Designing an antibody Fv against a cupredoxin domain-containing protein

The target is a cupredoxin domain-containing protein from Betaproteobacteria: MLAGAATAGGLAGLSGVTAAIAADAVVDVEIKGNLFVPEAVTITPGTTVRWTNHERRTTHSVLFPAESLESERLLPGDSWQRKFDKPGRHPYTCGPHAEMKGLVVAEQVPFPPK

The starting Fv, numbered sequentially along each chain, is: VH: QVQLVQSGAEVKKPGSSVKVSCKASGGTFDKGFISWVRQAPGQGLEWMGWILQEFGDTNYAQKFQGRVIITADESSNTAYMELNSLKSEDTAVYYCAKLLREKISPGNISNTHRLEIWGQGTMVTVSS VL: DIVLTQTPLSLPVSLGDQASISCRSSQSLLYSSGNTELHWYLQKPGQSPKLLIYKVSNRLSGVPDRFSGSGSGTDFTLKISRVEAEDLGVYFCSQLSHDLRWTFGAGTKLELK

Every structure here is a prediction, and every statement about binding is computed from those structures rather than measured.

The first variant carries heavy-chain D57Q+I109N. In the parent sequence, D57 forms a salt bridge with target R56, and I109 rests against target L69, W80 and R82. The pair is predicted to impair binding and is dropped. The variant cannot be placed reliably on the target, so its contacts are unknown. Losing either the charge or the hydrophobic side chain could contribute.

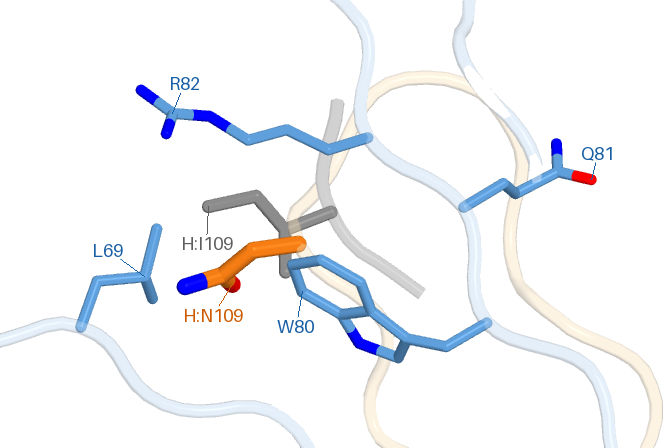
Heavy-chain I109N with target L69, W80, Q81 and R82, with the old side chain gray, the new one orange and the target blue. Throughout, dashed lines are the polar contacts of just the one model drawn; the description keeps to bonds found in a majority of the models.

The next variant is heavy-chain L99Q+I109T. L99 lies against target L75, and I109 against target L69, W80 and R82. Predicted binding is about unchanged, and the parent sequence stays. In a shifted pose, Q99 and T109 only graze target L75 and S79, respectively, while heavy-chain N108 moves from target K83 and D85 to W80 and Q81. CDR-H3 seems to trade one set of contacts for a comparable one.

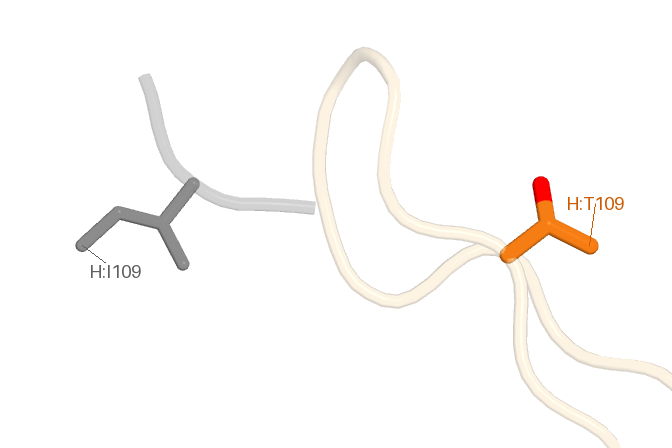
Heavy-chain I109T, with the old binder overlaid on the new pose.

Heavy-chain L52M+I109T is now combined with light-chain E37Y. L52 touches target R56 and P76, I109 occupies the patch around target W80, and E37 lies against target R73. This variant outperforms in silico and becomes the parent sequence. The pose shifts, with M52 keeping the same partners and T109 pairing backbone to backbone with target S79. Y37 still leans on target R73 and adds hydrogen bonds to its backbone and to target E72. Tyrosine's reach and hydroxyl plausibly help, although no change is isolated.

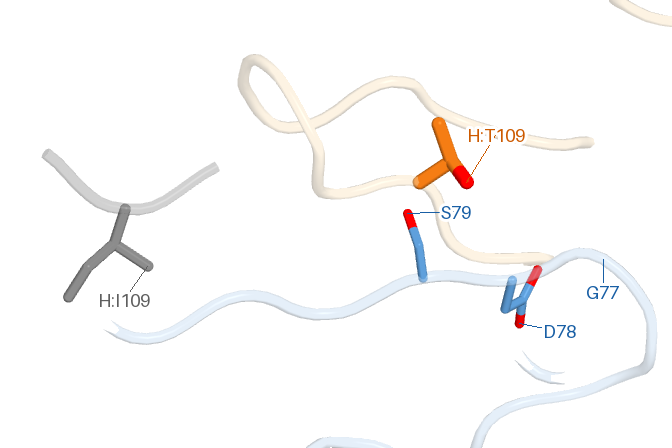
Heavy-chain I109T with target G77, D78 and S79, the old binder overlaid on the new pose.

Heavy-chain L99Y comes with light-chain S32D. L99 now only brushes target L75, and S32 sits against target G95. The variant underperforms in silico and is discarded. Y99 presses more closely on target L75, but the pose moves, D32 only skims target G95 and A98, and heavy-chain F33 and M52 lose target P76 and R56, respectively. The added bulk or the added charge may unsettle the wider fit.

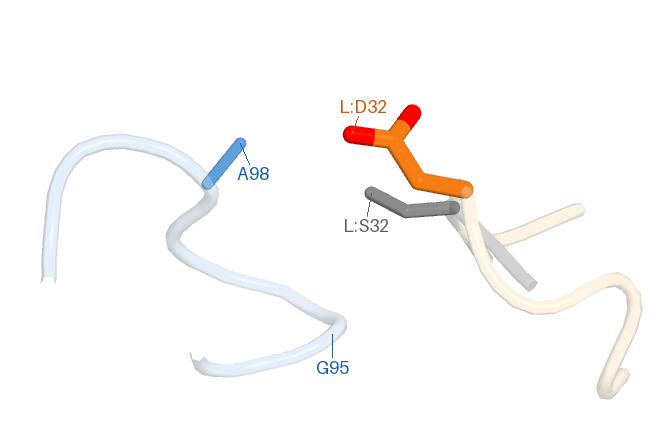
Light-chain S32D with target G95 and A98, the old binder overlaid on the new pose.

Another variant joins heavy-chain N59W to light-chain L100V. N59 has a glancing contact with target R57, whereas L100 nestles among target R57, T59, L75 and P76. These changes are predicted to impair binding, and neither is kept. W59 lies against target R57, but the shorter V100 reaches only target P76. The tryptophan probably cannot make up for leucine's broad contact.

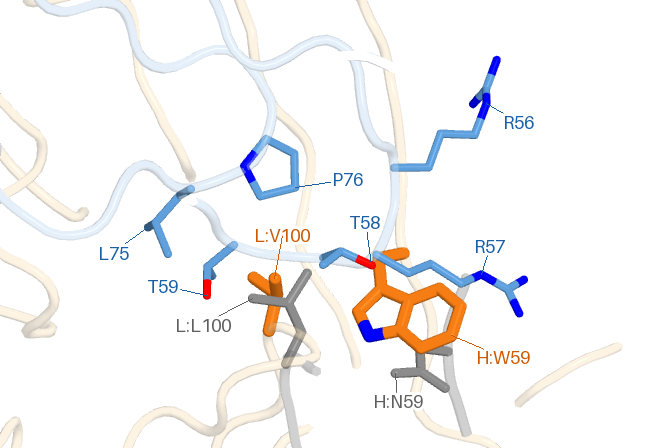
Light-chain L100V and heavy-chain N59W with target R56 to T59, L75 and P76.

Consider light-chain S32W+Y37D. S32 touches target G95, and Y37 hydrogen-bonds to target E72 and the R73 backbone. The variant underperforms in silico, so the parent sequence stands. W32 settles on target L63 and P65, and D37 forms a salt bridge with target R73. However, the tyrosine's hydrogen bonds disappear, as do CDR-H3 bonds to target R73, D78 and S79. A new salt bridge may be worth less than the network it replaces.

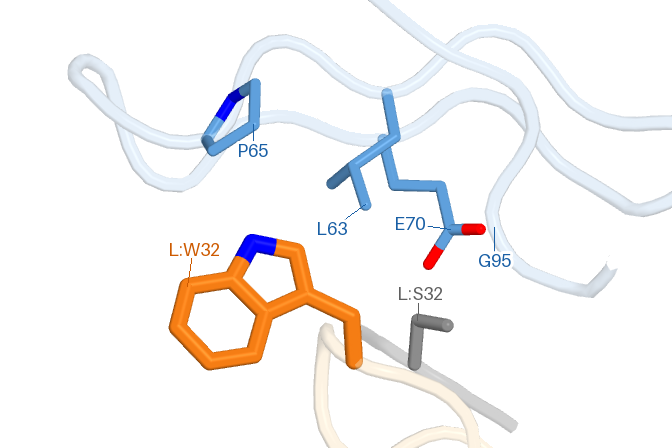
Light-chain S32W with target L63, P65, E70 and G95.

Light-chain Y37D is next paired with heavy-chain N108S. Y37 holds target E72 and R73, while N108 lies along target W80 and Q81 and bonds to the Q81 backbone. The pair is predicted to impair binding severely and is dropped. D37 again bridges to target R73, but the pose shifts, S108 hardly reaches target W80, and heavy-chain T109 loses its backbone pairing with target S79. Both Y37D variants lose that pairing, suggesting that the tyrosine helps seat CDR-H3.

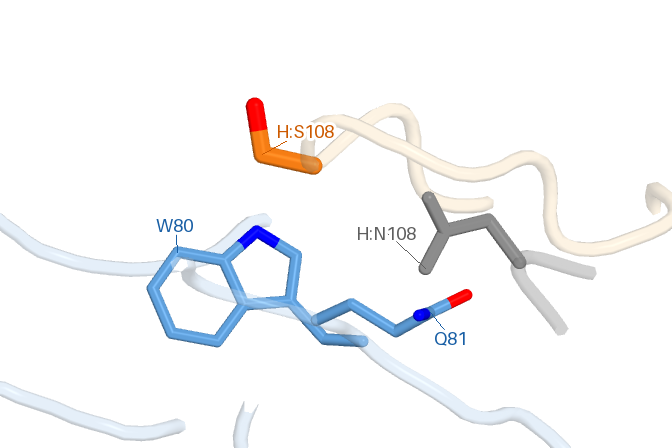
Heavy-chain N108S with target W80 and Q81, the old binder overlaid on the new pose.

Heavy-chain N111H is tried with light-chain S32R. N111 touches target L75 and hydrogen-bonds to target D78 through both backbone and side chain, and S32 rests on target G95. The variant outperforms in silico, and both changes enter the parent sequence. H111 keeps those interactions and also packs against target D78. R32 lies on target L63, with its backbone bonded to target E70. Either gain may outweigh the packing lost at heavy-chain M52 and R101.

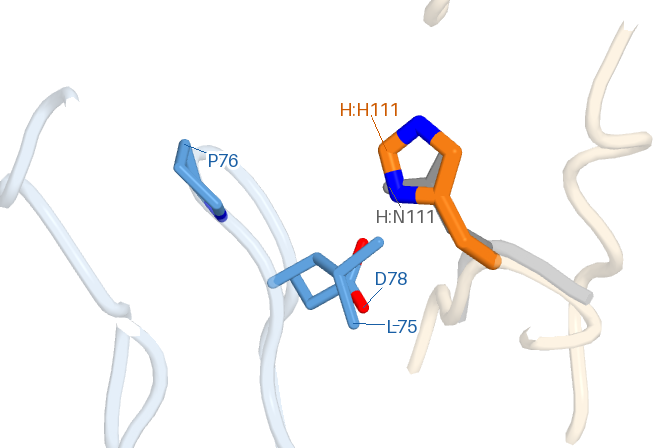
Heavy-chain N111H with target L75, P76 and D78.

Heavy-chain F55D+S110R replaces a ring that covers target R56 and P76 and a serine that grazes target D78. The variant performs about the same in silico and is not adopted. D55 makes a salt bridge with target R56, while R110 lies along target L74 and D78 and bonds to the S79 backbone. These gains may simply offset the packing lost by the ring and by heavy-chain D57.

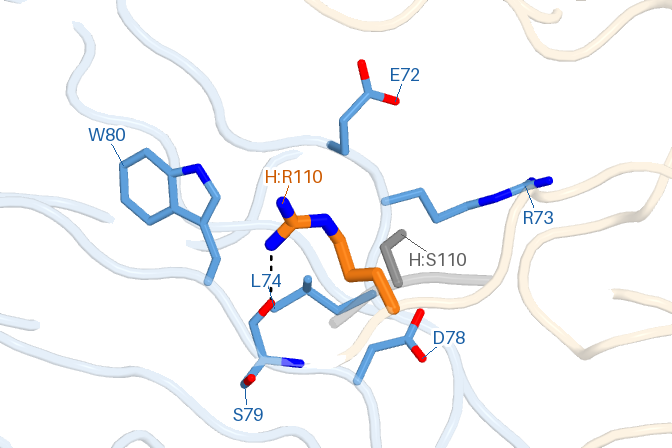
Heavy-chain S110R with target E72 to L74 and D78 to W80.

Now take heavy-chain E102Y+N108F. E102 has no lasting contact with the target, and N108 lies on target W80 and Q81. The pair is predicted to improve binding and is carried forward. F108 rests on target strand residues R50 and S79, while heavy-chain I104 reaches target Q81 and heavy-chain S105 bonds to target R50, though some other loop hydrogen bonds go. A flat ring plausibly suits this strand surface. Y102 makes no lasting contact either, but could act indirectly.

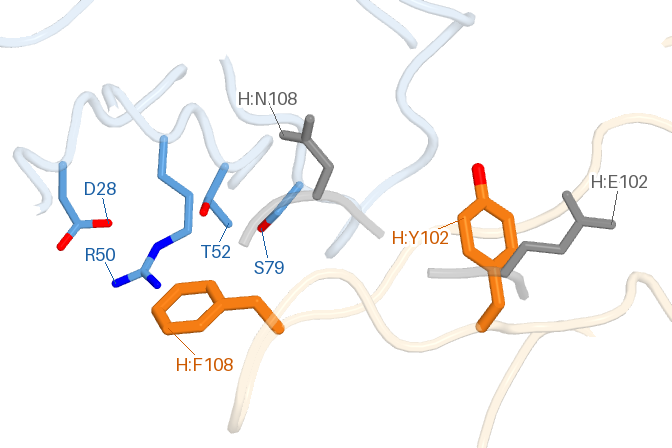
Heavy-chain E102Y+N108F with target D28, R50, T52 and S79, the old binder overlaid on the new pose.

In heavy-chain L99H+S110N, the outgoing leucine skims target L75 and the serine hydrogen-bonds to target D78. Predicted binding holds level, leaving the parent sequence in place. H99 remains marginal, and N110 touches target D78 while bonding to the S79 backbone. Heavy-chain I104 and S105 lose their contacts, but light-chain R32 regains a backbone bond to target E70, so the exchanges appear to balance.

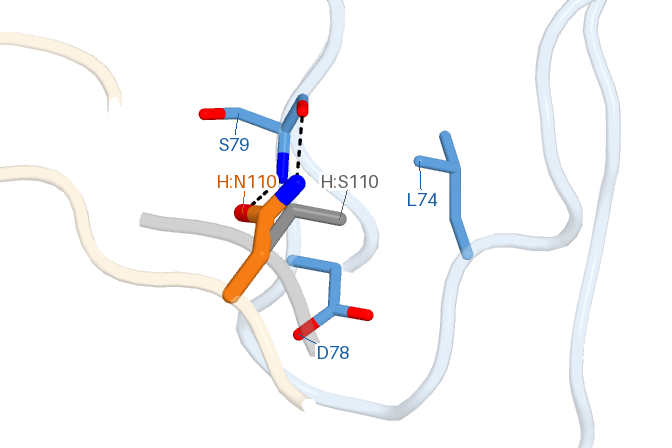
Heavy-chain S110N with target L74, D78 and S79.

Heavy-chain T109M accompanies light-chain S33N. T109 pairs with the target S79 backbone, and S33 bonds to target E70 through both backbone and hydroxyl. The variant underperforms in silico and is set aside. M109 preserves the pairing, but N33 bonds only to the backbone of target E70, and light-chain N35 loses its bond to target S71. This points toward a poorer CDR-L1 fit, without excluding a cost from methionine.

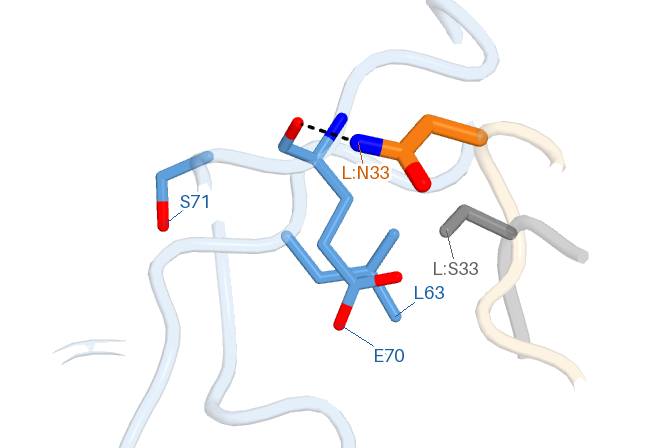
Light-chain S33N with target L63, E70 and S71.

The next variant combines heavy-chain D57S with light-chain R32I. D57 makes the salt bridge to target R56, and R32 lies on target L63. The result roughly matches the parent sequence in silico, and neither change is kept. S57 still touches target R56, while I32 covers target L63 and bonds through its backbone to target E70. Neither charge seems essential, unless the changes compensate for each other.

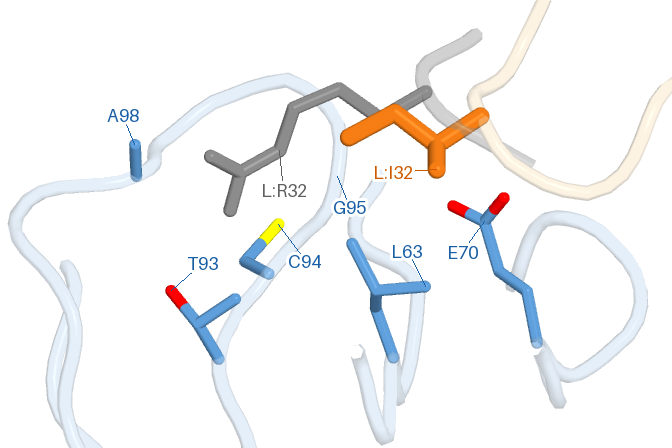
Light-chain R32I with target L63, E70, T93 to G95 and A98.

Heavy-chain R101Y+S110R+H111Y alters CDR-H3 alone. R101 brushes target G77, and the side chains of S110 and H111 both hydrogen-bond to target D78. This variant underperforms by a wide margin in silico and is discarded. Y101 finds no stable partner, R110 makes only glancing contacts, and Y111 keeps its backbone bond to target D78 but not the side-chain bond. Since S110R was tolerated earlier, the cost may lie in the other changes or in removing both side-chain bonds together.

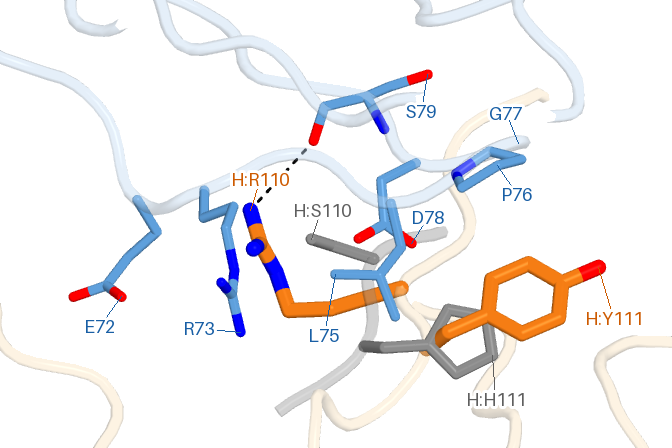
Heavy-chain S110R+H111Y with target E72, R73 and L75 to S79.

Heavy-chain F108Y is paired with light-chain S97E. F108 rests on target R50 and S79, and S97 only grazes target T59 and R73. Predicted binding is essentially the same, so the parent sequence remains. Y108 keeps the ring contacts and adds a hydrogen bond to target R50, while E97 stays marginal. The new bond may be offset by CDR-L1 contacts lost at target E70.

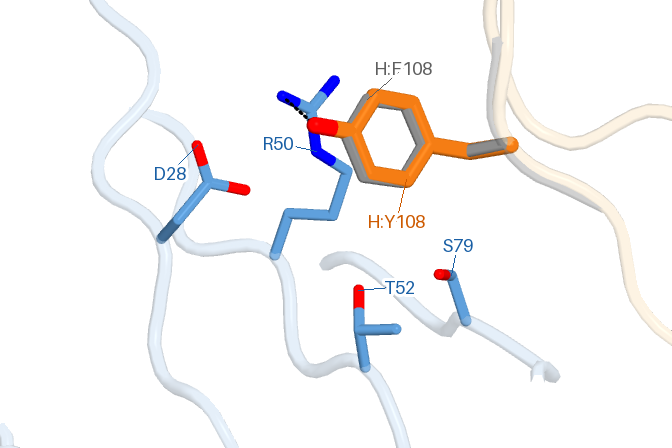
Heavy-chain F108Y with target D28, R50, T52 and S79.

Heavy-chain F33S+F108Y changes two rings, the first lying on target L75 and P76 and the second on target R50 and S79. The variant is neutral in silico and is not carried forward. Y108 again bonds to target R50, and S33 has no lasting contact. Heavy-chain W50 and M52 take up target L75 and P76, respectively, which may explain why the missing ring is tolerated.

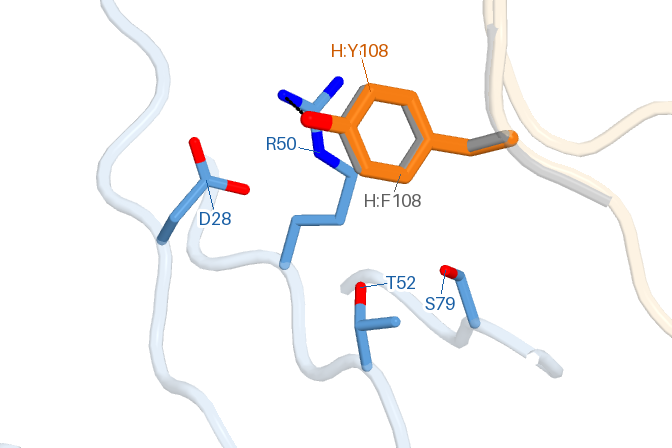
Heavy-chain F108Y shown beside target D28, R50, T52 and S79.

Heavy-chain L99M+H111Y replaces the leucine that brushes target L75 and the histidine that touches target L75 and bonds to D78. The pair is predicted to impair binding and is dropped. M99 packs more closely on target L75, but heavy-chain F33 loses that contact. Y111 retains the packing and backbone bond, yet again lacks the side-chain bond to target D78, a plausible cost in both H111Y variants.

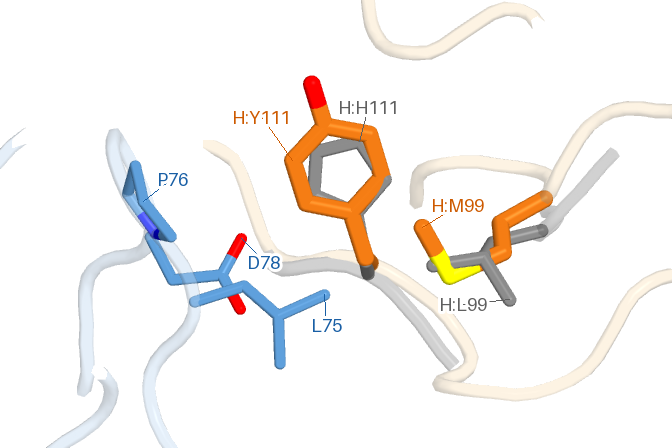
Heavy-chain L99M+H111Y with target L75, P76 and D78.

The best design carries heavy-chain L52M+E102Y+N108F+I109T+N111H and light-chain S32R+E37Y. It has a confidently predicted interface and far outperforms the start in silico. Its sequence is: VH: QVQLVQSGAEVKKPGSSVKVSCKASGGTFDKGFISWVRQAPGQGLEWMGWIMQEFGDTNYAQKFQGRVIITADESSNTAYMELNSLKSEDTAVYYCAKLLRYKISPGFTSHTHRLEIWGQGTMVTVSS VL: DIVLTQTPLSLPVSLGDQASISCRSSQSLLYRSGNTYLHWYLQKPGQSPKLLIYKVSNRLSGVPDRFSGSGSGTDFTLKISRVEAEDLGVYFCSQLSHDLRWTFGAGTKLELK

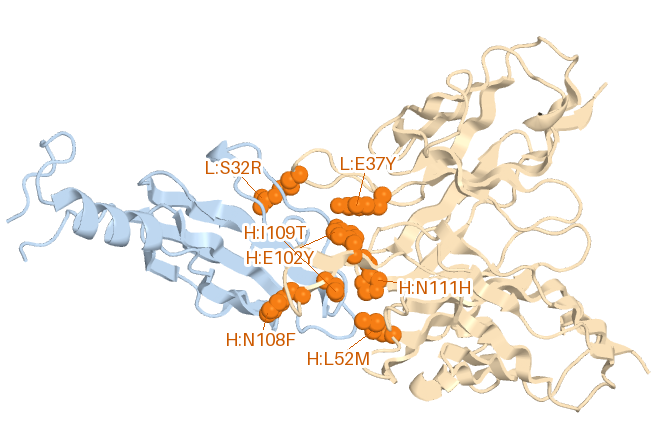
The final complex, with the target pale blue, the binder pale orange and side chains that differ from the start as orange spheres.

Because the changes always came in groups, preferences at single positions are inferences. The predictions favor a light chain that hydrogen-bonds along target E70 to R73, using a small hydroxyl side chain at 33, tyrosine at 37 and a salt bridge from K55. Light-chain 32 suits arginine or isoleucine against target L63, and light-chain 100 suits a leucine spanning target R57, T59 and P76. In the heavy chain, they favor phenylalanine or tyrosine at 108 against target R50 and S79, backbone pairing at 109, and a histidine at 111 that both packs and hydrogen-bonds at target D78. Heavy-chain 33, 55, 57 and 110 each tolerate a substitution in at least one combination.

The predictions argue against light-chain Y37D, S33N and L100V, aspartate or tryptophan at light-chain 32, and heavy-chain N108S and H111Y. Closer packing from heavy-chain 99 brings no computed gain in the variants tried, and neither do new salt bridges. Overall, they favor side chains that add packing while preserving the hydrogen bonds to target E70, E72, R73, D78 and S79.